Interviewer: What are the two chains? Start with the target, pyridoxamine 5'-phosphate oxidase from an actinomycete, possibly a single domain of it.

Designer: The target chain reads: MNGSGIDWEAAANHWIDQEVGEARMPEGELIAEIEEFLGRHKICALATAGAGIVRNTTVEYVHAEGAFWIVSEGGLKFRALQANSNVCLVIHDEDTSFDTLAGLQVTGTAEVLEPFGAEYEHACLLRGIPVERLRKLSFVMNIIKVVPTRYDYVNGRLKERGFSARQHVDL
The starting binder, a 69-residue minibinder, reads: GLSESEREDLIFFAKLFVREGFQSANSRYIIAKAYLEINGEDSSLSKEELVKLYDEDPEKYRKGVREYQ

Predicted structure:
Amino acid sequence: MNGSGIDWEAAANHWIDQEVGEARMPEGELIAEIEEFLGRHKICALATAGAGIVRNTTVEYVHAEGAFWIVSEGGLKFRALQANSNVCLVIHDEDTSFDTLAGLQVTGTAEVLEPFGAEYEHACLLRGIPVERLRKLSFVMNIIKVVPTRYDYVNGRLKERGFSARQHVDL
Amino acid sequence: GLSESEREDLIFFAKLFVREGFQSANSRYIIAKAYLEINGEDSSLSKEELVKLYDEDPEKYRKGVREYQ
């Protein structure tokens, strides 16, 4: 057994095991909480991993129509995305106290939209970007759509409301 | 010079690129060129010259574009 003092199963399952018996927010209330949180933030860290590359990139997002809409000029995250569409977004408050910090981990799948295809142009609308101005650029601006499949929300202040500080919902 | 439409496009994208934190050469020259237009300075420099100006004082160009109304 041992070349390792690491119990990988216990470590991986830690929060799942601890959440048994803890107070859950009703899903509708949790989703409303998360959507309020998303609306008061603009910036996330986008994690991409693929082709032996891991990137964790600060990007601006718009959350609309059940998806996250991200513009990007480029970078190594695109090599990762070509190989693996599974992504994670992290958004958090800027408080300095971790025990009261609210943070959200969004698990989802990413699609790099075909430039000037119908969905790309719709994303421009959602982002307030006039498509015809964009066509005049001498280079292509990329748009990444992330469809969330799960939220993991932490907020220490939920304990004041009788709920566990750690909540999650599958979408 | 730039037409009114070209000036409006330039300033629009410069503001977008500043807000988004874009840093490529393409973004840097657009931000610098827009700054010069906003301040009534000669913006007809080459891309390489505009990027060089930006790189000498990036916050000057980002701030000037960000704050323009």
């Amino acid at each position: 057994m041992n070349g390792s003092g690491i119990d990988w199963e216990a470590a991986a399952n830690h929060w799942i095991d601890q959440e048994v018996g803890e107070a859950r927010m009703p899903e509708g209330e949790l989703i409303a909480e998360i959507e309020e949180f998303l609306g008061r933030h603009k910036i996330c860290a986008l994690a991409t991993a693929g082709a032996g590359i891991v990137r964790n990139t600060t990007v601006e997002y718009v959350h609309a129509e059940g998806a996250f809409w991200i513009v990007s000029e480029g970078g190594l995250k695109f090599r990762a995305l070509q190989a693996n569409s599974n992504v994670c977004l992290v958004i958090h408050d800027e408080d300095t106290s971790f025990d009261t910090l609210a943070g959200l981990q969004v698990t989802g799948t990413a699609e790099v939209l075909e430039p000037f295809g119908a969905e790309y142009e719709h994303a421009c609308l959602l982002r307030g970007i006039p498509v015809e101005r964009l066509r005049k650029l001498s280079f292509v601006m990329n748009i990444i759509k992330v469809v969330p499949t799960r939220y993991d929300y932490v907020n220490g202040r939920l304990k004041e409301r009788g709920f566990s500080a750690r909540q999650h919902v599958d979408l | 010079g730039l037409s009114e439409s070209e000036r409006e496009d330039l300033i629009f994208f410069a503001k977008l690129f500043v807000r988004e934190g874009f840093q490529s050469a393409n973004s840097r020259y657009i931000i610098a060129k827009a700054y010069l237009e906003i301040n009534g300075e000669d913006s007809s420099l080459s891309k390489e010259e505009l990027v060089k100006l930006y790189d000498e004082d990036p916050e000057k160009y980002r701030k000037g574009v960000r704050e323009y109304q």

Interviewer: Where on the target does the binder sit?

Designer: On a patch with two characters. Target helices supply positive charge through R127, R133 and K136. Strands and loops supply E60, V71, S72, E73 and G74, and a greasier stretch runs through I129, P130, L137, F139 and M141. The binder's helix 1 covers most of this: D9 pairs with the target's R133 and K136, F12, F13, L16 and F17 supply hydrophobic contact, and R19 and E20 face the target's E60 and R127. The loop at F22, Q23 and S24 meets the target's E73, and N26 and I30 on helix 2 touch its F139. Everything here is computed, structures and outcomes alike: each verdict comes from how a structure prediction model rates the interface, and no experiment has confirmed any of it.

Interviewer: Take S27G, at the start of the binder's helix 2. Is it a neutral change as far as binding goes?

Designer: No, it's predicted to be detrimental, so the starting design remains the parent. S27 makes only slight contact with the target's E73. With glycine, the model no longer settles on a trustworthy docked arrangement. Losing a small polar side chain near an acidic residue may matter, but so slight a contact doesn't fully explain the drop.

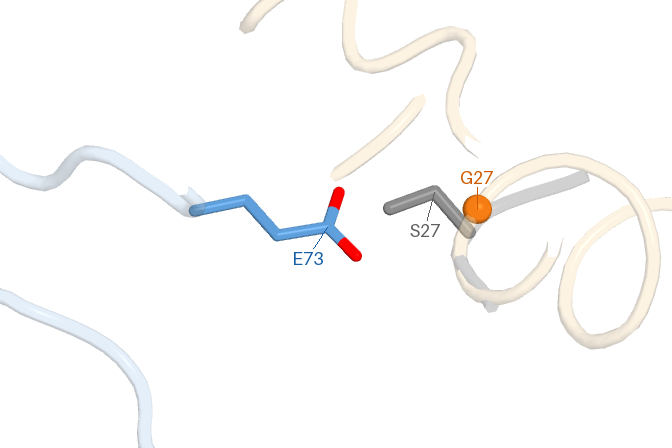
S27G near the target's E73, with the old side chain in gray, the new one in orange and the target in blue. Each close-up shows one of several predicted models, with close polar atoms joined by dashes; the text follows the consensus of the predictions, so the two can differ.

Interviewer: Next, S5E + F13Y + E20N + F22Y, all on helix 1 or the loop after it. Would this disrupt binding to the target?

Designer: Yes, binding is predicted to be badly disrupted, and the parent stays. F13 packs on the target's R133, L134 and L137, F22 on V71, S72, E73 and M141, and E20 pairs with R127; S5 only grazes K136. The variant has no reliable pose to compare. Perhaps the added hydroxyls suit those greasy contacts poorly, but four swaps arrive together and none can be singled out.

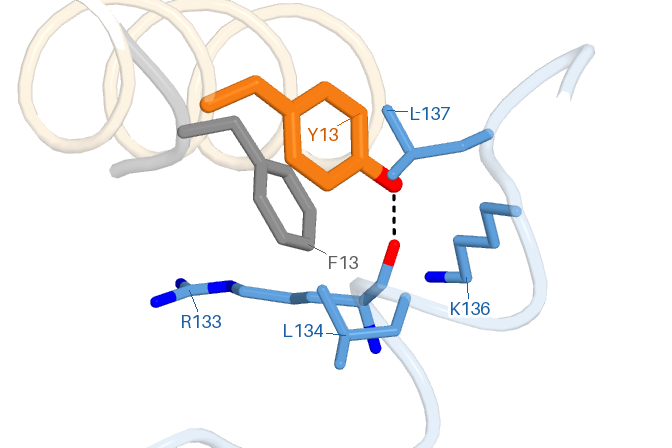
F13Y, with the target's R133, L134, K136 and L137.

Interviewer: F12L + F13V + R19M + E20I makes helix 1 more aliphatic. Is the effect on predicted affinity positive, negative, or null?

Designer: Negative, so the parent is unchanged. F12 packs on the target's I129, P130 and R133, and F13 on its neighbors R133, L134 and L137. R19 forms a salt bridge with E60, and E20 one with R127. The model can't place the variant with confidence. A likely factor is the loss of both charged pairings at once, though the smaller side chains at 12 and 13 could contribute just as much.

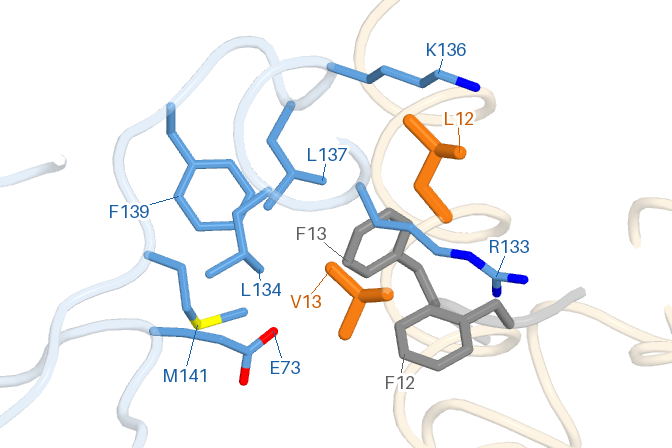
F12L and F13V, among target residues including R133, L137, F139 and M141.

Interviewer: If we swap in the E8P + F12Y variant, does the binder hold onto the target any differently?

Designer: Yes, it's predicted to lose hold, and the parent stays. E8 scarcely reaches the target's R133, while F12 packs on I129, P130 and R133. No dependable pose emerges for the variant. Proline fits poorly within a helix, which may be part of the trouble, but the tyrosine comes with it and the two can't be separated.

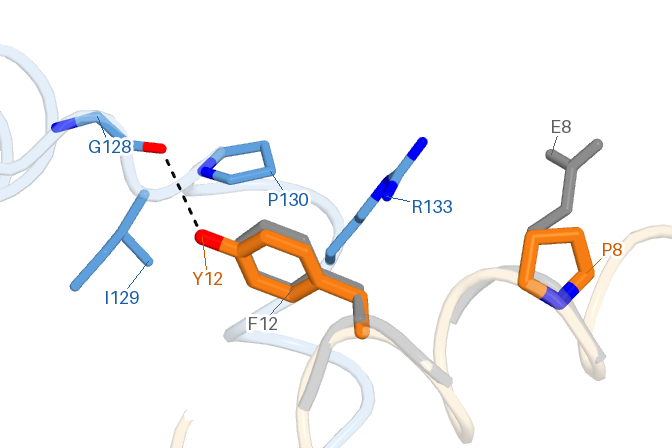
E8P and F12Y, near the target's G128, I129, P130 and R133.

Interviewer: Y29K is on helix 2. Can this variant out-bind the parent?

Designer: No, it ties in the prediction, so it isn't carried forward. Y29 just brushes the target's S138, and K29 has no lasting contact with the target at all. With so little at stake in the first place, a flat result makes sense.

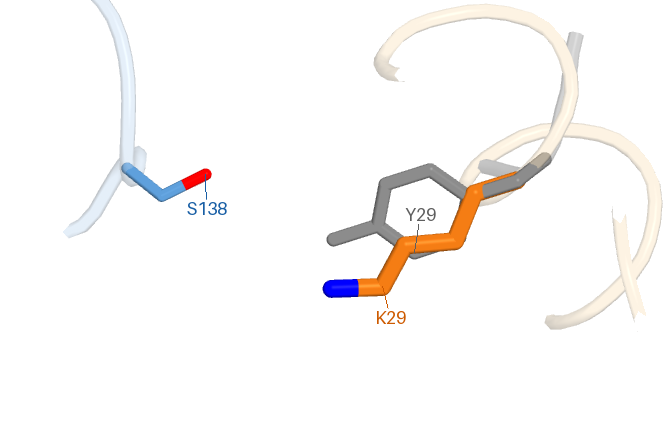
Y29K, with the target's S138.

Interviewer: Explain what D9Q does to the binding of the binder.

Designer: It's expected to impair binding severely, and the parent stays. D9 makes salt bridges with the target's R133 and K136. Glutamine is polar but uncharged, so it can't keep either one, and the model loses its confidence in the pose. This swap is made alone, so the drop belongs to position 9. The likely reason is the missing negative charge.

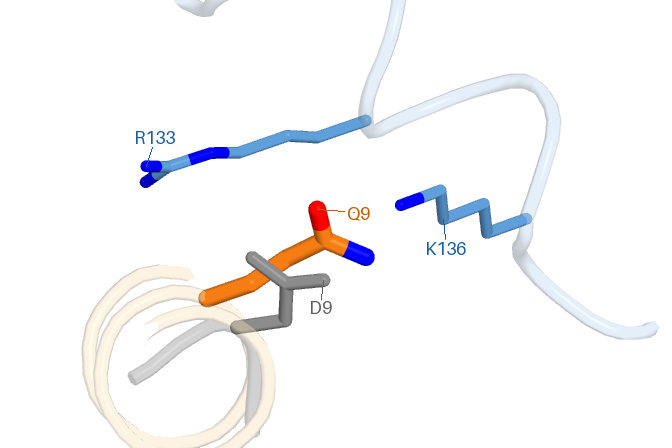
D9Q, facing the target's R133 and K136.

Interviewer: And D9H + F17Y, on the same helix. Is that a neutral change as far as binding goes?

Designer: No, it's detrimental by prediction, and the parent holds its place. Histidine doesn't supply aspartate's negative charge to the target's R133 and K136, which probably hurts. F17 packs on the target's F139, and tyrosine adds a polar group there. The variant has no firm pose, so the share owed to each swap is unknown.

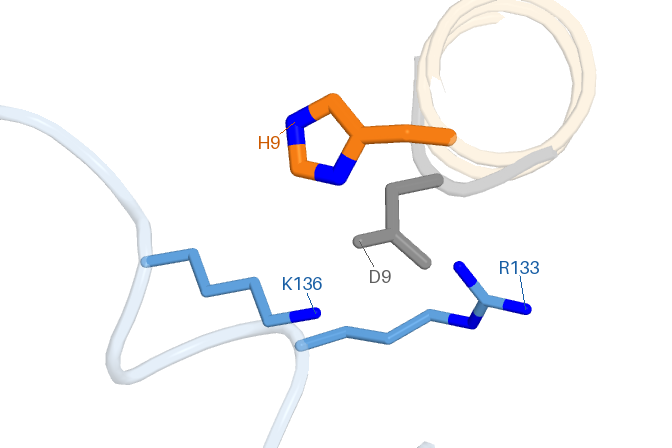
D9H, facing the target's R133 and K136.

Interviewer: Now F13W by itself. Would it disrupt binding to the target?

Designer: No, it's predicted to enhance binding, and it becomes the new parent. F13 packs on the target's R133, L134 and L137. W13 keeps R133 and L137, gives up L134, adds K136, and its side chain hydrogen-bonds to the backbone of R133. Nearby, F17 gains the target's L137 while E20 loses V71. Tryptophan's larger aromatic surface, with a polar NH, plausibly suits this mixed spot.

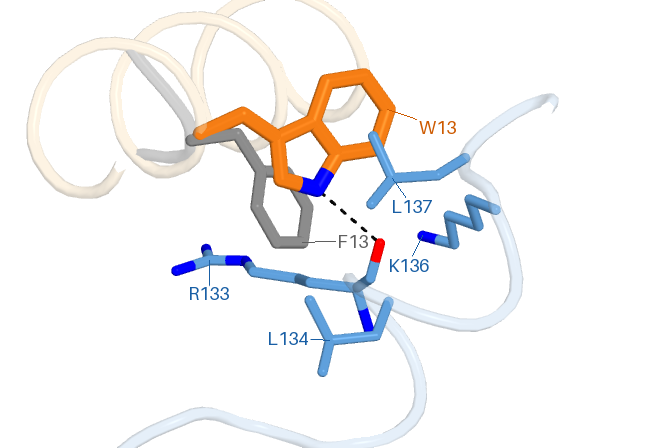
F13W, with the target's R133, L134, K136 and L137.

Interviewer: Q23H + S27H puts two histidines around the loop. Is the effect on predicted affinity positive, negative, or null?

Designer: Strongly negative, so W13 stays in the parent and the histidines go no further. Q23 hydrogen-bonds to the target's E73 through its backbone, and S27 sits lightly against the same residue. The variant gives no pose worth reading. Two bulkier rings may crowd the area around E73, but the contacts don't settle that, or say which histidine does more harm.

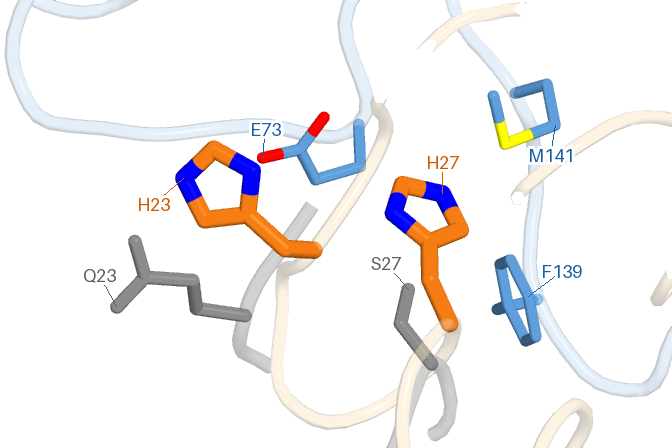
Q23H and S27H, near the target's E73, F139 and M141.

Interviewer: If we swap in the F12M variant, does the binder hold onto the target any differently?

Designer: Yes, it loses much of its hold in the prediction, and the parent is kept. M12 still packs on the target's P130 and R133 but drops I129. Elsewhere there are apparent gains: E8 forms a salt bridge with R133, and D9 packs on K136. They don't make up for the change. Methionine lacks phenylalanine's flat aromatic face, a probable reason, though the contact list alone wouldn't predict so large a fall.

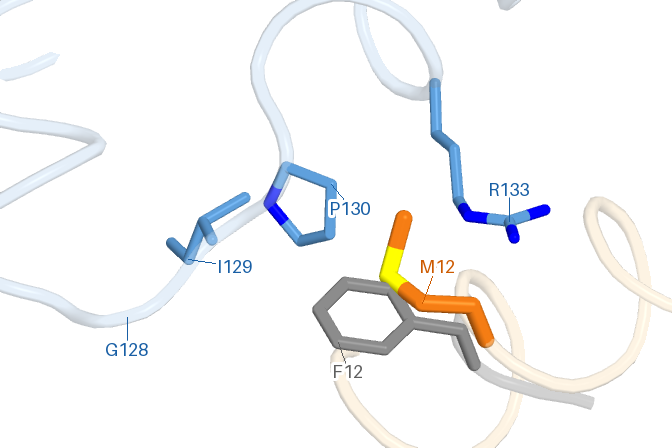
F12M, with the target's G128, I129, P130 and R133.

Interviewer: R19L + F22P + N26A touches helix 1, the loop and helix 2. Can this variant out-bind the parent?

Designer: No, it falls far short in the prediction and is dropped. R19 has a salt bridge with the target's E60, F22 packs on V71, S72, E73 and M141, and N26 packs on F139. The model finds no convincing pose for the variant. Leucine can't pair with E60, and proline and alanine offer less surface than the residues they replace. Any of these could be responsible.

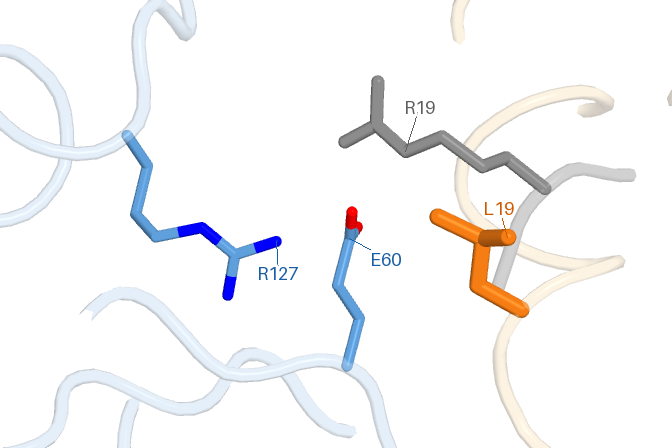
R19L, near the target's E60 and R127.

Interviewer: Explain what E8A + L16F + E20G + F22I does to the binding of the binder.

Designer: It's predicted to impair binding heavily, so the parent stands. G20 and I22 have no steady contact with the target, whereas E20 pairs with R127 and F22 packs on V71, S72, E73 and M141. F16 does add V71 to its contact with I129, and A8 still grazes R133. W13 shifts, gaining I129, L134 and M141 but losing K136. The lost anchors at 20 and 22 probably outweigh the new packing, though the four swaps can't be untangled.

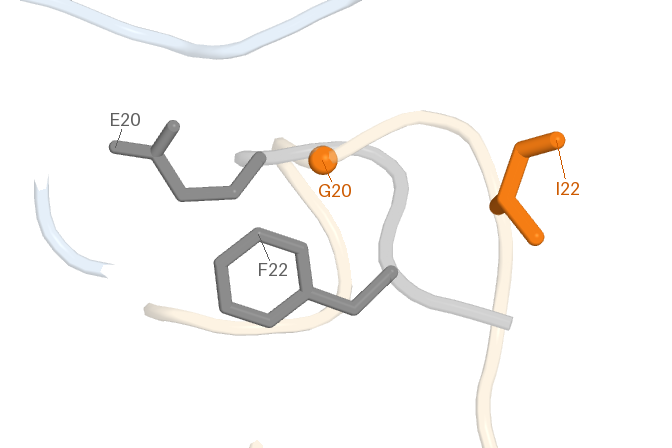
E20G and F22I, with the old binder laid onto the new pose and no target residue close enough to be drawn.

Interviewer: F12W + R19Q. Is that a neutral change as far as binding goes?

Designer: No, it's predicted to be beneficial, and both swaps enter the parent. W12 packs on the same target residues as F12: I129, P130 and R133. Q19 replaces the salt bridge to E60 with a hydrogen bond, and being neutral, it no longer puts a positive charge near the target's R127. That relief may help, as may the larger ring at 12; the pair can't be split. L16 loses its packing on I129.

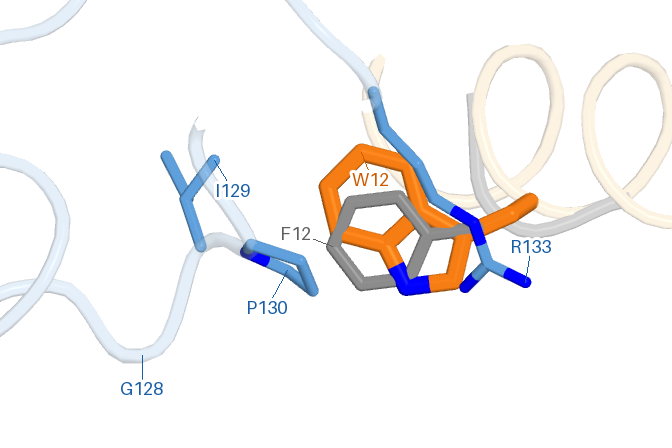
F12W, with the target's G128, I129, P130 and R133.

Interviewer: Would E20Y + F22R + N26F disrupt binding to the target?

Designer: Yes, severe disruption is predicted, and the parent is unchanged. E20 pairs with the target's R127, F22 packs on V71, S72, E73 and M141, and N26 packs on F139. The variant has no trustworthy pose. Arginine puts charge where F22 offers a greasy ring, a plausible problem, but the other two swaps may matter as much.

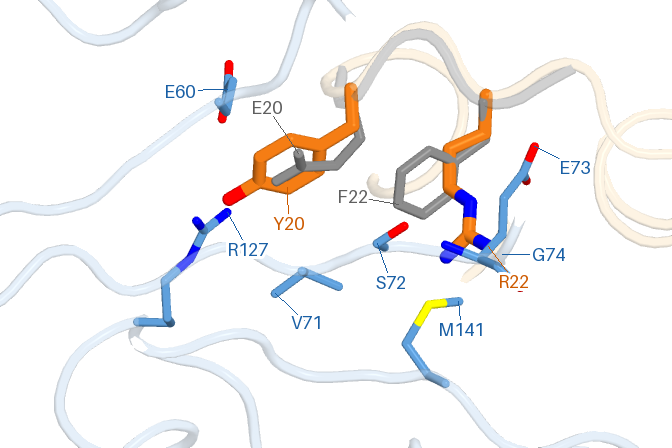
E20Y and F22R, with the variant laid onto the earlier design's pose beside the target's E60, V71, E73, R127 and M141.

Interviewer: S24K, a lone swap in the loop. Is the effect on predicted affinity positive, negative, or null?

Designer: Negative, and by a wide margin, so S24 stays in the parent. S24 hydrogen-bonds to the target's E73 through both backbone and side chain. Lysine's positive charge ought to suit an acidic neighbor, yet the model can't find a confident pose. The contacts don't explain why.

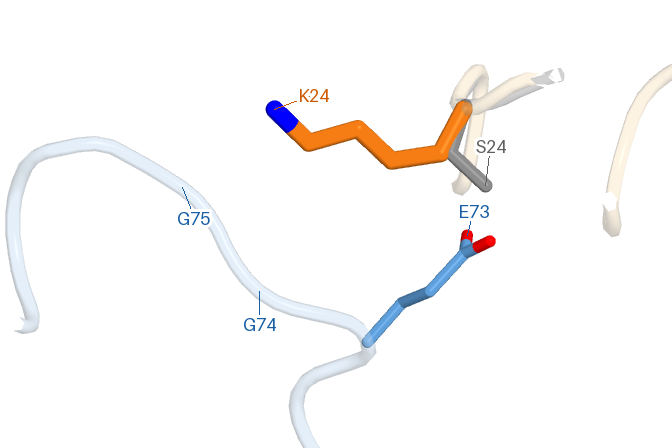
S24K, with the target's E73, G74 and G75.

Interviewer: Here is S24K again, now as Q23T + S24K + D57N. If we swap in this variant, does the binder hold onto the target any differently?

Designer: Yes, it's predicted to hold on better, and all three swaps join the parent. T23 keeps the backbone hydrogen bond to the target's E73. K24 keeps its own backbone bond there and packs on both E73 and G74. Position 57 has no steady contact with the target before or after. Since S24K alone fares badly on this same parent, the gain depends on its companions, but whether T23, N57 or both make the difference is unclear.

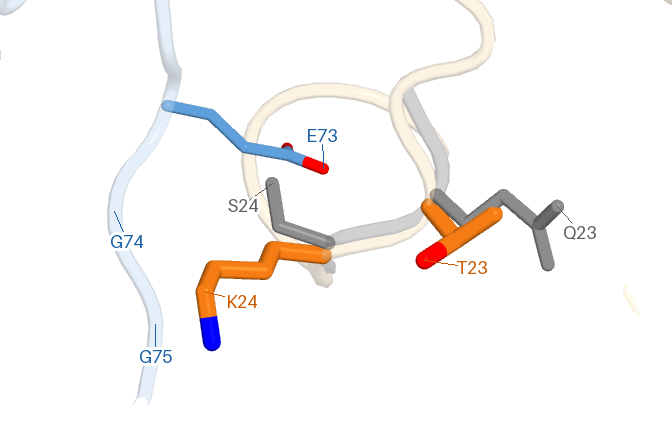
Q23T and S24K, with the target's E73, G74 and G75.

Interviewer: S5E + E20L + Y29E + E56A. Can this variant out-bind the parent?

Designer: Yes, it can, according to the prediction, and it becomes the parent. E5 gains a salt bridge with the target's K136. L20 gives up the salt bridge to R127 but packs on E60 and V71, and it removes a negative charge from beside the acidic E60. Positions 29 and 56 have no steady contact with the target in either version. The new charge pairing at 5 is a reasonable explanation, but the credit stays shared.

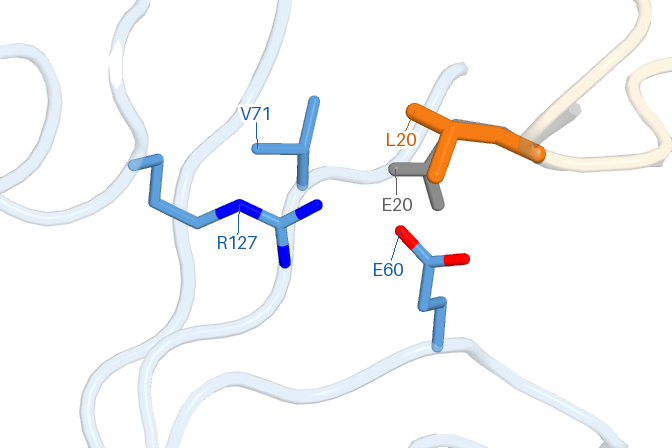
E20L, with the target's E60, V71 and R127.

Interviewer: Explain what W12N + L20N + S27R does to the binding of the binder.

Designer: It's predicted to impair binding drastically, and the parent stays as it is. W12 packs on the target's I129, P130 and R133, L20 on E60 and V71, and S27 now hydrogen-bonds to E73. The variant yields no reliable pose. Two small polar asparagines in place of hydrophobic side chains likely cost contact, though the arginine's part is unknown.

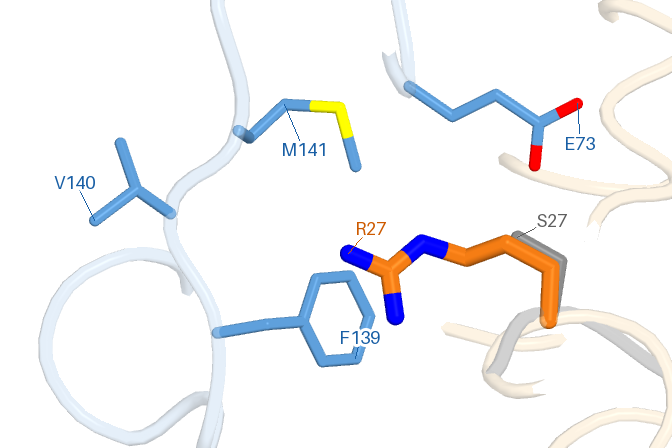
S27R, with the variant laid onto the earlier design's pose near the target's E73, F139, V140 and M141.

Interviewer: E5R + L16F, both on helix 1. Is that a neutral change as far as binding goes?

Designer: No, it's strongly detrimental by prediction, and the parent is kept. R5 sets a positive charge near the target's K136, where E5 has a salt bridge, and that repulsion is a likely cost. F16 gains packing on V71 and I129, but W13 loses K136, and both F17 and F22 lose M141. Which swap drives those shifts is open.

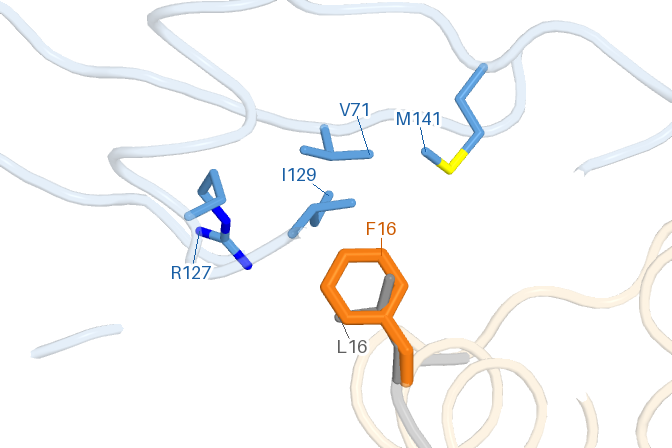
L16F, with the target's V71, R127, I129 and M141.

Interviewer: Which design comes out on top, then?

Designer: The parent from S5E + E20L + Y29E + E56A, which also carries W12, W13, Q19, T23, K24 and N57. It's predicted to be far better than the start, with a confident modelled interface.

The final binder reads: GLSEEEREDLIWWAKLFVQLGFTKANSREIIAKAYLEINGEDSSLSKEELVKLYDANPEKYRKGVREYQ

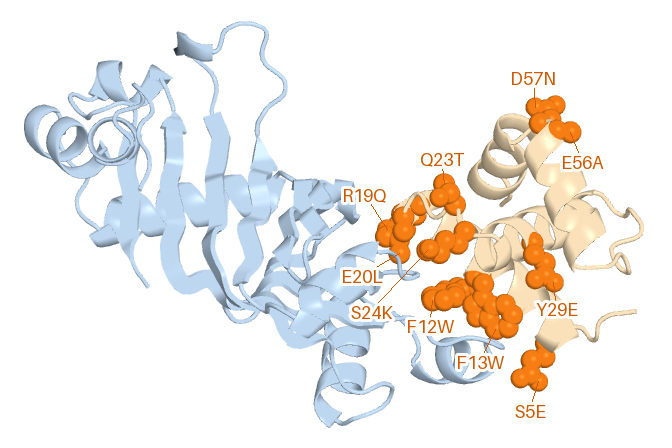
The whole final complex, with the target in pale blue, the binder in pale orange and the side chains that differ from the start as orange spheres.

Interviewer: What does this target want from a binder?

Designer: The predictions favor a helix that is acidic at one end and aromatic through the middle. Position 9 needs a negative charge for the target's R133 and K136; that is the clearest charge lesson, because D9Q fails alone. A second acid at 5 looks useful against K136, and a positive charge there looks unwise, though both hints come from combined swaps.

Position 13 favors tryptophan, shown by a single swap. Position 12 also seems to want a large aromatic: methionine fails alone, while tryptophan succeeds alongside R19Q. F17 and F22 are best left as phenylalanine, since every variant that alters them loses, always in company. Keep leucine at 16 too; phenylalanine gains contacts there, but both variants carrying it lose.

Near the target's E60, a neutral glutamine at 19 and leucine at 20 appear in winning combinations. That isn't a license for any greasy residue, as E20I sits in a losing one. Around E73, keep the loop's backbone hydrogen bonds and the small serine at 27. Treat K24 as dependent on its companions, and N26 as a residue to leave alone. Position 29 seems tolerant. Above all, the predictions warn against counting contacts: several losing variants gain new ones while giving up established anchors.